Designing a minibinder against a periplasmic binding fold protein from Owenweeksia hongkongensis

A protein surface that mixes greasy side chains with acidic and polar groups sets a binder a double problem: it must cover nonpolar atoms without leaving polar ones stripped of water and short of partners. The target here, a type 1 periplasmic binding fold superfamily protein from Owenweeksia hongkongensis, offered such a surface across its strands and loops. All structures and changes in binding were computed, and none was measured at the bench.

The target sequence, possibly a single domain of the protein, was: MRGLFIIIVFSSLFSCSKDEDQLSEVPSLELISIGPNSVVQFEDSVVIRLAYEDGDGDLGGFPADSVNLFVVDNRNGVPFEFRIQELVPGGAEVPIKGTLSITLQNLFLTGNGSQENATFNIYAYDRAGNKSNVVKTPGVTVLE

The starting binder, 67 residues long, was: QRLRDITLIASRAPYEGMGPIEAARALLERLGVRERIADKILAYLRENPEAIEMPPNRLTLRARVRV

Here is the predicted structure of the unmutated complex.
């Protein structure tokens, strides 16, 4: 017997017109850090650390062949794509918060100069299709 | 120019049905790798075909080139 959830059925959720509470069903991201602040193309990696909050715990746990987190390189509009792992054991739908680390390994110069400044726009979707806020990073200098 | 060990990784799906070198070229173009560097990477991969790996869901290129 699956038993009675605790949930009292909060029929709340996404919905709709009360979009002012970002701590409920819509996931929220915040930049903790990005570094180092300069990298040599094809040699160094950039690590991004994000804080997340998600009121119904469905930010992770996508199928293994799916991606739900996007780090868009603003130099050329091309995203790095990631899958957020399961964040709640057993997939329970509970409020969560924590941190994620993302490593960008394929940075390189996209134009003809000897250095570029790269910024990134970062966002994710939860399993219900809600899109997080967009985080914009400080610049990272990409060197020849 | 310095010799670099380059690893590029992508989802496999856009490259289904392509041969290894064709897939590598398409990935390099999508990523926006400069043509001169992409040509060096492809030349390396033609000489070292085992450096293109296409397991389920992934395409990985490994090359050692001067950039």
């Amino acid at each position: 017997m699956r038993g009675l959830f605790i949930i009292i059925v909060f029929s709340s959720l996404f919905s709709c017109s009360k979009d002012e509470d970002q701590l409920s069903e819509v996931p929220s991201l915040e930049l903790i850090s990005i570094g180092p602040n300069s990298v040599v193309q094809f040699e160094d990696s950039v690590v991004i650390r994000l804080a997340y909050e998600d009121g119904d715990g469905d930010l992770g746990g996508f199928p293994a062949d799916s991606v739900n987190l996007f780090v868009v390189d603003n130099r050329n509009g091309v995203p790095f794509e990631f899958r957020i792992q399961e964040l709640v054991p057993g997939g329970a739908e509970v409020p969560i918060k924590g941190t994620l680390s993302i490593t960008l390994q394929n940075l390189f110069l996209t134009g003809n100069g000897s250095q570029e400044n790269a910024t990134f726009n970062i966002y994710a979707y939860d399993r219900a299709g809600n899109k997080s806020n967009v985080v914009k990073t400080p610049g990272v200098t990409v060197l020849e | 120019q310095r010799l670099r060990d380059i690893t590029l990784i992508a989802s496999r799906a856009p490259y289904e049905g392509m041969g290894p070198i064709e897939a590598a070229r398409a990935l390099l173009e999508r990523l926006g790798v400069r043509e001169r560097i992409a040509d060096k990477i492809l030349a390396y991969l033609r000489e070292n075909p085992e450096a293109i790996e296409m397991p389920p869901n992934r395409l990985t290129l490994r090359a050692r080139v001067r950039v």

The starting design could not be placed on the target with confidence. Tryptophan in place of Leu31, in the binder's first helix, left predicted binding essentially unchanged. The indole ring lay against target Val78 and Phe108, but this nonpolar contact brought no advantage, and leucine was kept.

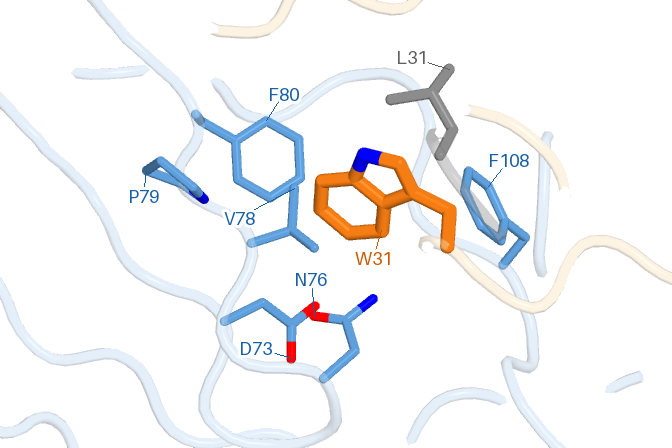
Tryptophan in place of binder Leu31 near target Val78 and Phe108, with the old side chain gray, the new one orange and target residues blue. Throughout, dashed lines are the polar contacts of just the one model drawn; some don't hold up in repeat predictions, and the text doesn't count them.

Alanine in place of Glu16, in a binder loop, was predicted to be harmless but of no benefit. The binding position remained uncertain after the charge was removed, so there were no contacts to interpret. The mutation was dropped.

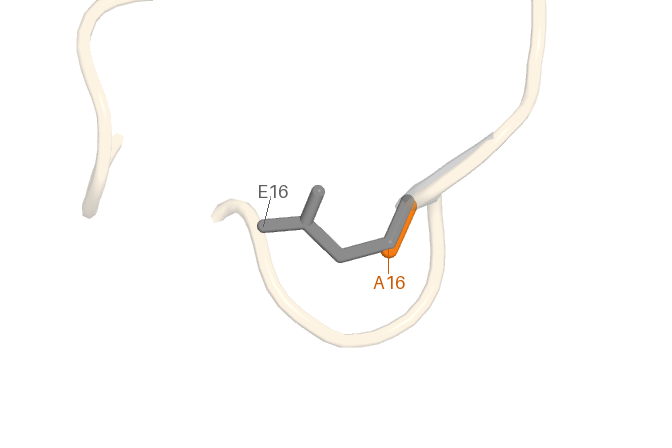
Alanine in place of binder Glu16, with the old binder overlaid on the new pose and no target residue near enough to show.

Lysine in place of binder Leu31 also made no appreciable difference to the prediction. The flexible, charged side chain left the binder without a reliable placement, and the starting sequence remained the best design so far.

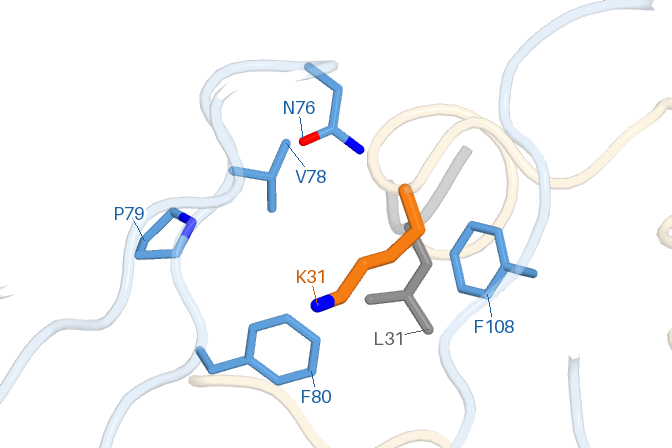
Lysine in place of binder Leu31, beside target Asn76, Val78 and Phe108.

Methionine in place of Val33, in the loop after the binder's first helix, was expected to enhance affinity greatly. The previously unplaced binder now rested Met33 against target Phe42 and Phe108. Methionine is longer and more pliable than valine, and its sulfur interacts well with aromatic rings, so it probably reached a patch that valine could not. The mutation was carried forward.

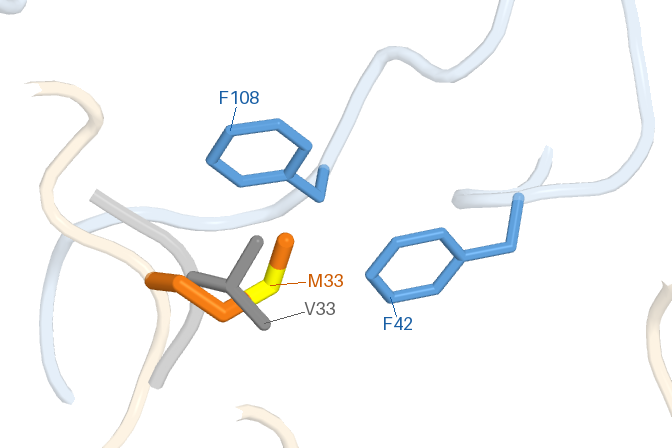
Methionine in place of binder Val33, with target Phe42 and Phe108.

Arginine in place of Leu8, in the binder's first strand, produced a large predicted loss. Leucine had only grazed target Asn106, yet with arginine the complex could no longer be modelled reliably. So faint a contact did not explain the result. Leucine stayed.

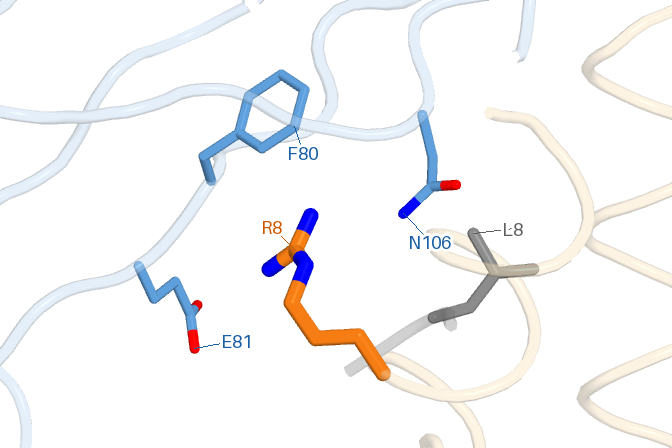
Arginine in place of binder Leu8, overlaid on the earlier design's pose near target Phe80, Glu81 and Asn106.

Isoleucine in place of Thr60, in the binder's second strand, was predicted to improve binding and was adopted. Neither residue touched the target consistently. Both are β-branched and suit a strand, and the more hydrophobic isoleucine may have steadied the binder's own fold.

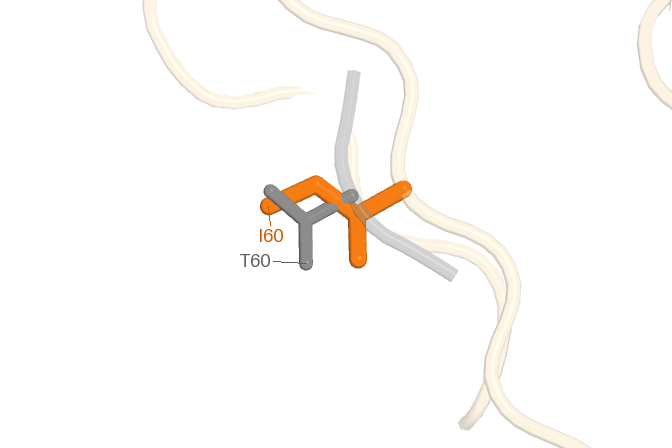
Isoleucine in place of binder Thr60, with no target residue close enough to draw.

Methionine in place of Arg2, near the binder's amino terminus, was expected to reduce affinity. Arginine had formed a salt bridge with target Glu43, whereas the neutral methionine found no lasting partner. The lost charge pair was the likely cause, and arginine was retained.

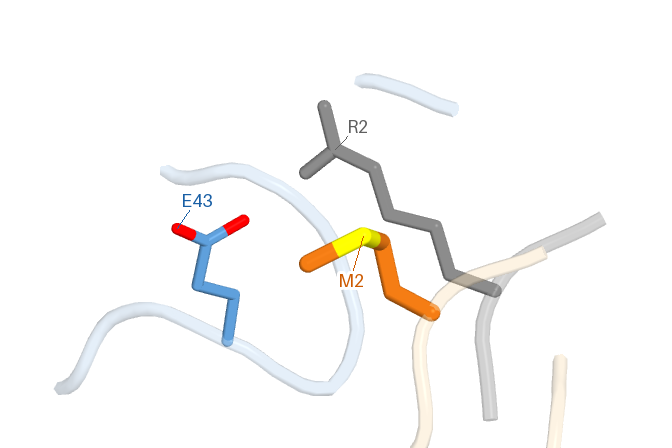
Methionine in place of binder Arg2, near target Glu43.

Leucine in place of Met18, in a binder loop, was predicted to be tolerated, without any gain. This exchange of similar nonpolar residues involved no persistent contact with the target, and it was not kept.

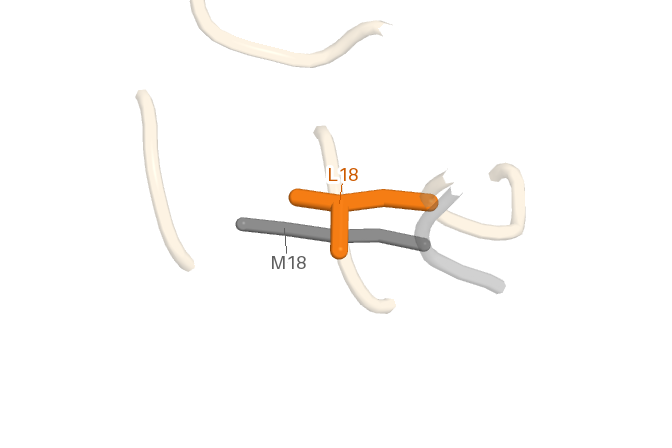
Leucine in place of binder Met18, with no target residue in range.

Serine in place of Ile9, in the binder's first strand, gave a predicted gain and joined the best design so far. Neither side chain engaged the target steadily, although binder Arg58 now lay against target Glu81. The small polar residue may have let the strands settle differently, but the contacts offered no direct explanation.

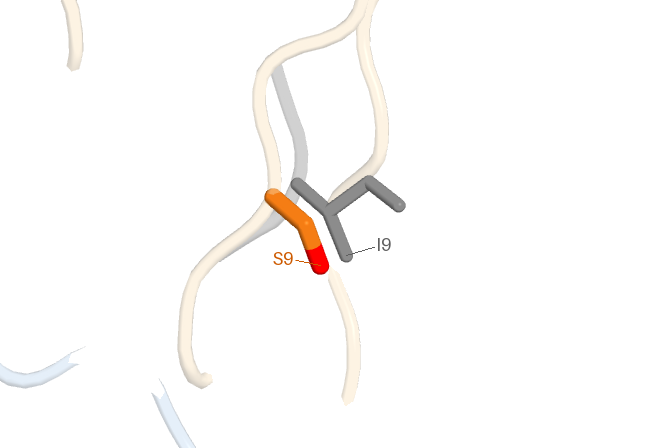
Serine in place of binder Ile9, with no target residue near enough to show.

Glycine in place of binder Met33 was predicted to be severely damaging. Packing against target Phe42 and Phe108 vanished, replaced by a main-chain hydrogen bond to target Thr110. Binder Leu31 also lost its hold on target Phe108, and binder Arg34 its hydrogen bond to the backbone of target Gly111. New contacts from binder Ser11, Arg30 and Arg58 did not compensate. Methionine, which was retained, appeared both to cover the aromatic patch and to position its neighbors.

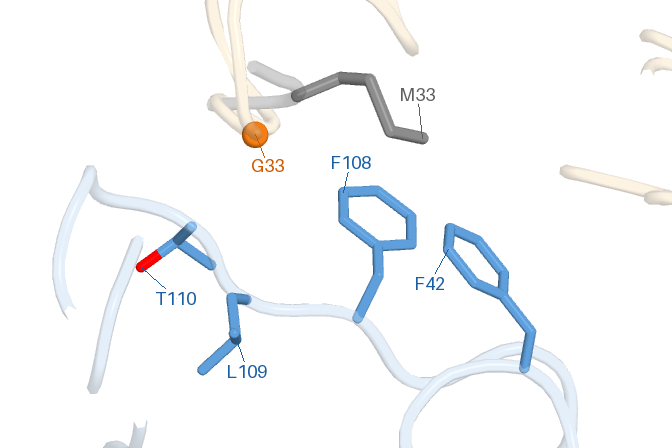
Glycine in place of binder Met33, with target Phe42, Phe108, Leu109 and Thr110.

Threonine in place of binder Ser9 was predicted to be neutral, so serine stayed. Threonine likewise kept clear of the target. Binder Arg58 no longer packed against target Glu81, which suggested that this contact had not been the main source of serine's advantage over isoleucine.

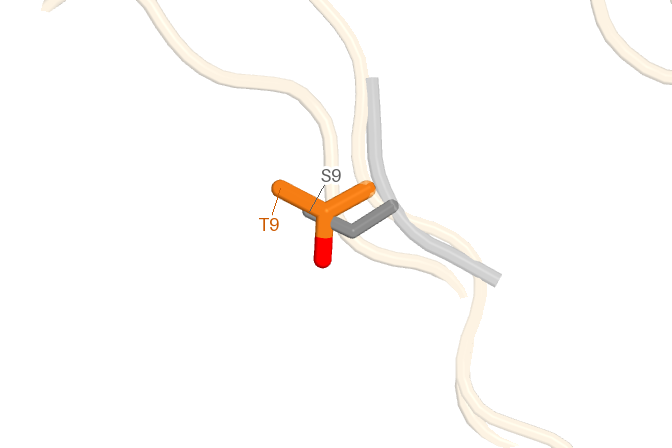
Threonine in place of binder Ser9, with no target residue close enough to draw.

Leucine in place of Arg4, in the binder's first strand, was predicted to impair binding. Arginine had lain against target Phe42 and Glu43 while forming a salt bridge with the glutamate; leucine preserved only the aromatic contact. Binder Arg2 moved against target Glu43, but the binder's terminal Val67 left target Phe42. Arginine was kept, and probably suited this spot because it combines a nonpolar stem with a charged tip.

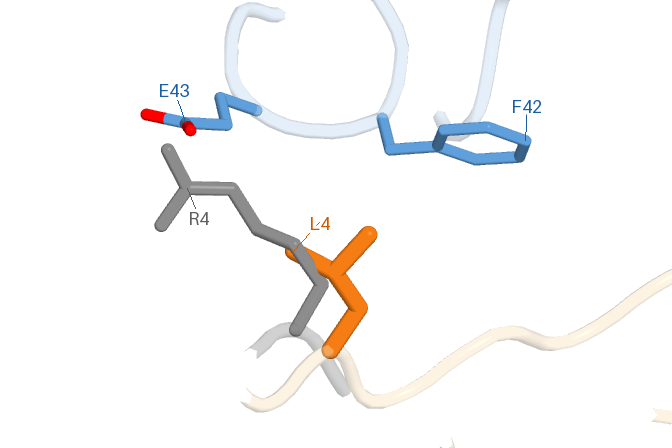
Leucine in place of binder Arg4, with target Phe42 and Glu43.

Arginine in place of binder Leu8, now in a design carrying Ile60 and Ser9, was predicted to be advantageous and was carried forward. Leucine had merely brushed target Asn106 and Phe108, whereas arginine packed against target Phe80 and hydrogen-bonded to the backbone of target Pro79. Binder Asp5 and Ser11 also gained backbone hydrogen bonds with target Asn106 and Glu81, respectively. The same mutation had earlier caused a large predicted loss, so its value depended on context. Ile60, the adjacent Ser9 or both may have seated the strand so that arginine could find partners.

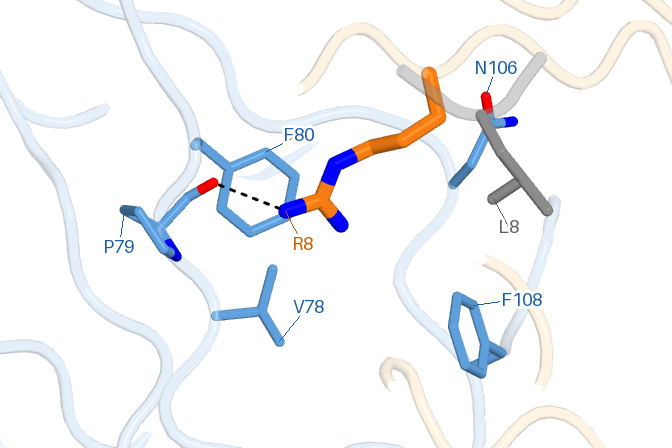
Arginine in place of binder Leu8, with target Pro79, Phe80, Asn106 and Phe108.

Phenylalanine in place of binder Leu31 was expected to reduce affinity sharply. Like leucine, it packed against target Val78 and Phe108 and made a backbone hydrogen bond with target Asn76. Farther away, however, binder Arg8 lost its bond to target Pro79, and binder Arg34 drew away from target Asn112. The rigid ring may have displaced a well-seated binder, whereas tryptophan and lysine had been tried when there was no settled fit to disturb. Leucine remained.

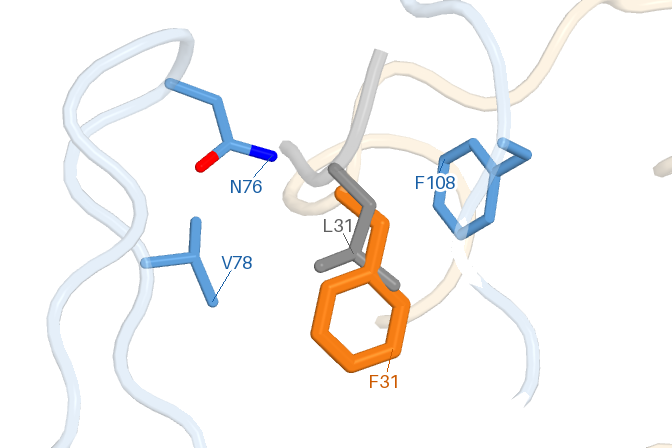
Phenylalanine in place of binder Leu31, with target Asn76, Val78 and Phe108.

Glutamate in place of binder Arg8 was predicted to be very harmful and was rejected. The contacts with target Pro79 and Phe80 gave way to a glancing touch on target Phe108. Binder Asp5 lost its bond to target Asn106, and binder Arg58 its packing on target Glu81. A carboxylate cannot donate a hydrogen bond to a backbone carbonyl, and its charge was probably unwelcome near target Glu81.

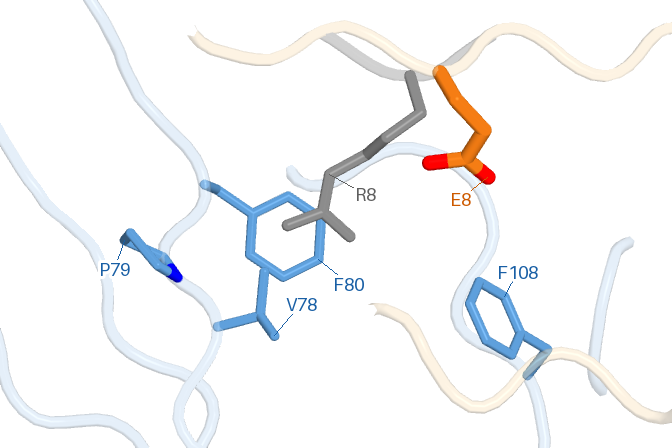
Glutamate in place of binder Arg8, with target Pro79, Phe80 and Phe108.

Histidine in place of Arg58, in the binder's second strand, had little effect on predicted affinity and was not adopted. Arginine's packing and salt bridge with target Glu81 were exchanged for packing on target Val67 and a hydrogen bond to the backbone of target Asp65. Either the new contacts offset the old, or this position contributed little.

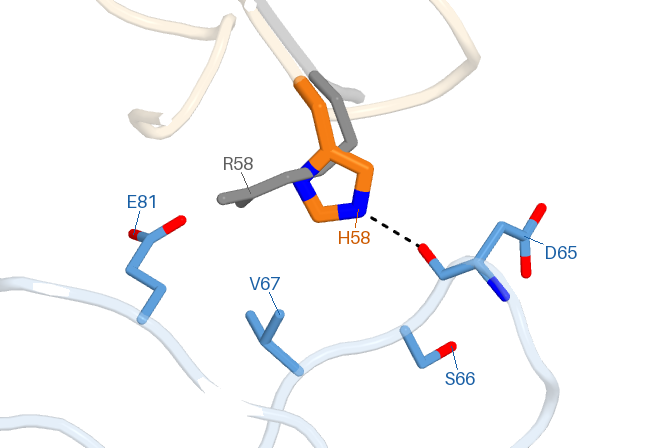
Histidine in place of binder Arg58, with target Asp65, Val67 and Glu81.

The best design overall carried arginine in place of Leu8, serine in place of Ile9, methionine in place of Val33 and isoleucine in place of Thr60. It had a confidently modelled interface and was predicted to bind far better than the starting design.

Its sequence was: QRLRDITRSASRAPYEGMGPIEAARALLERLGMRERIADKILAYLRENPEAIEMPPNRLILRARVRV

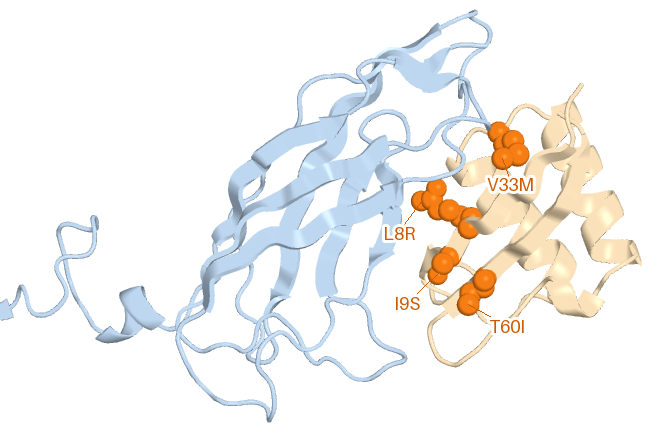
The final complex, with the target pale blue, the binder pale orange and the side chains that differ from the start as orange spheres.

For this target, the predictions favored a nonpolar center flanked by basic residues. The center called for a long, flexible side chain at binder position 33, with methionine covering target Phe42 and Phe108, and for leucine at position 31 against target Val78 and Phe108. Binder Ile6, Ile37 and Val67 added packing on target Phe42. Arginine was favored at binder position 4, beside target Glu43, and at position 2, although the latter's salt bridge was absent from the final model. At position 8 it was favored only once Ser9 and Ile60, both without steady target contact, were present.

Backbone hydrogen bonds tied the binder's first strand to target Asn106 and Glu81. Binder Arg34, never varied, engaged the target loop from Leu109 to Gly113 and formed a salt bridge with target Glu144, while position 58 accepted either arginine or histidine. The predictions argued against valine or glycine at binder position 33, phenylalanine at 31, an acidic residue at 8, and nonpolar replacements for the arginines at 2 and 4.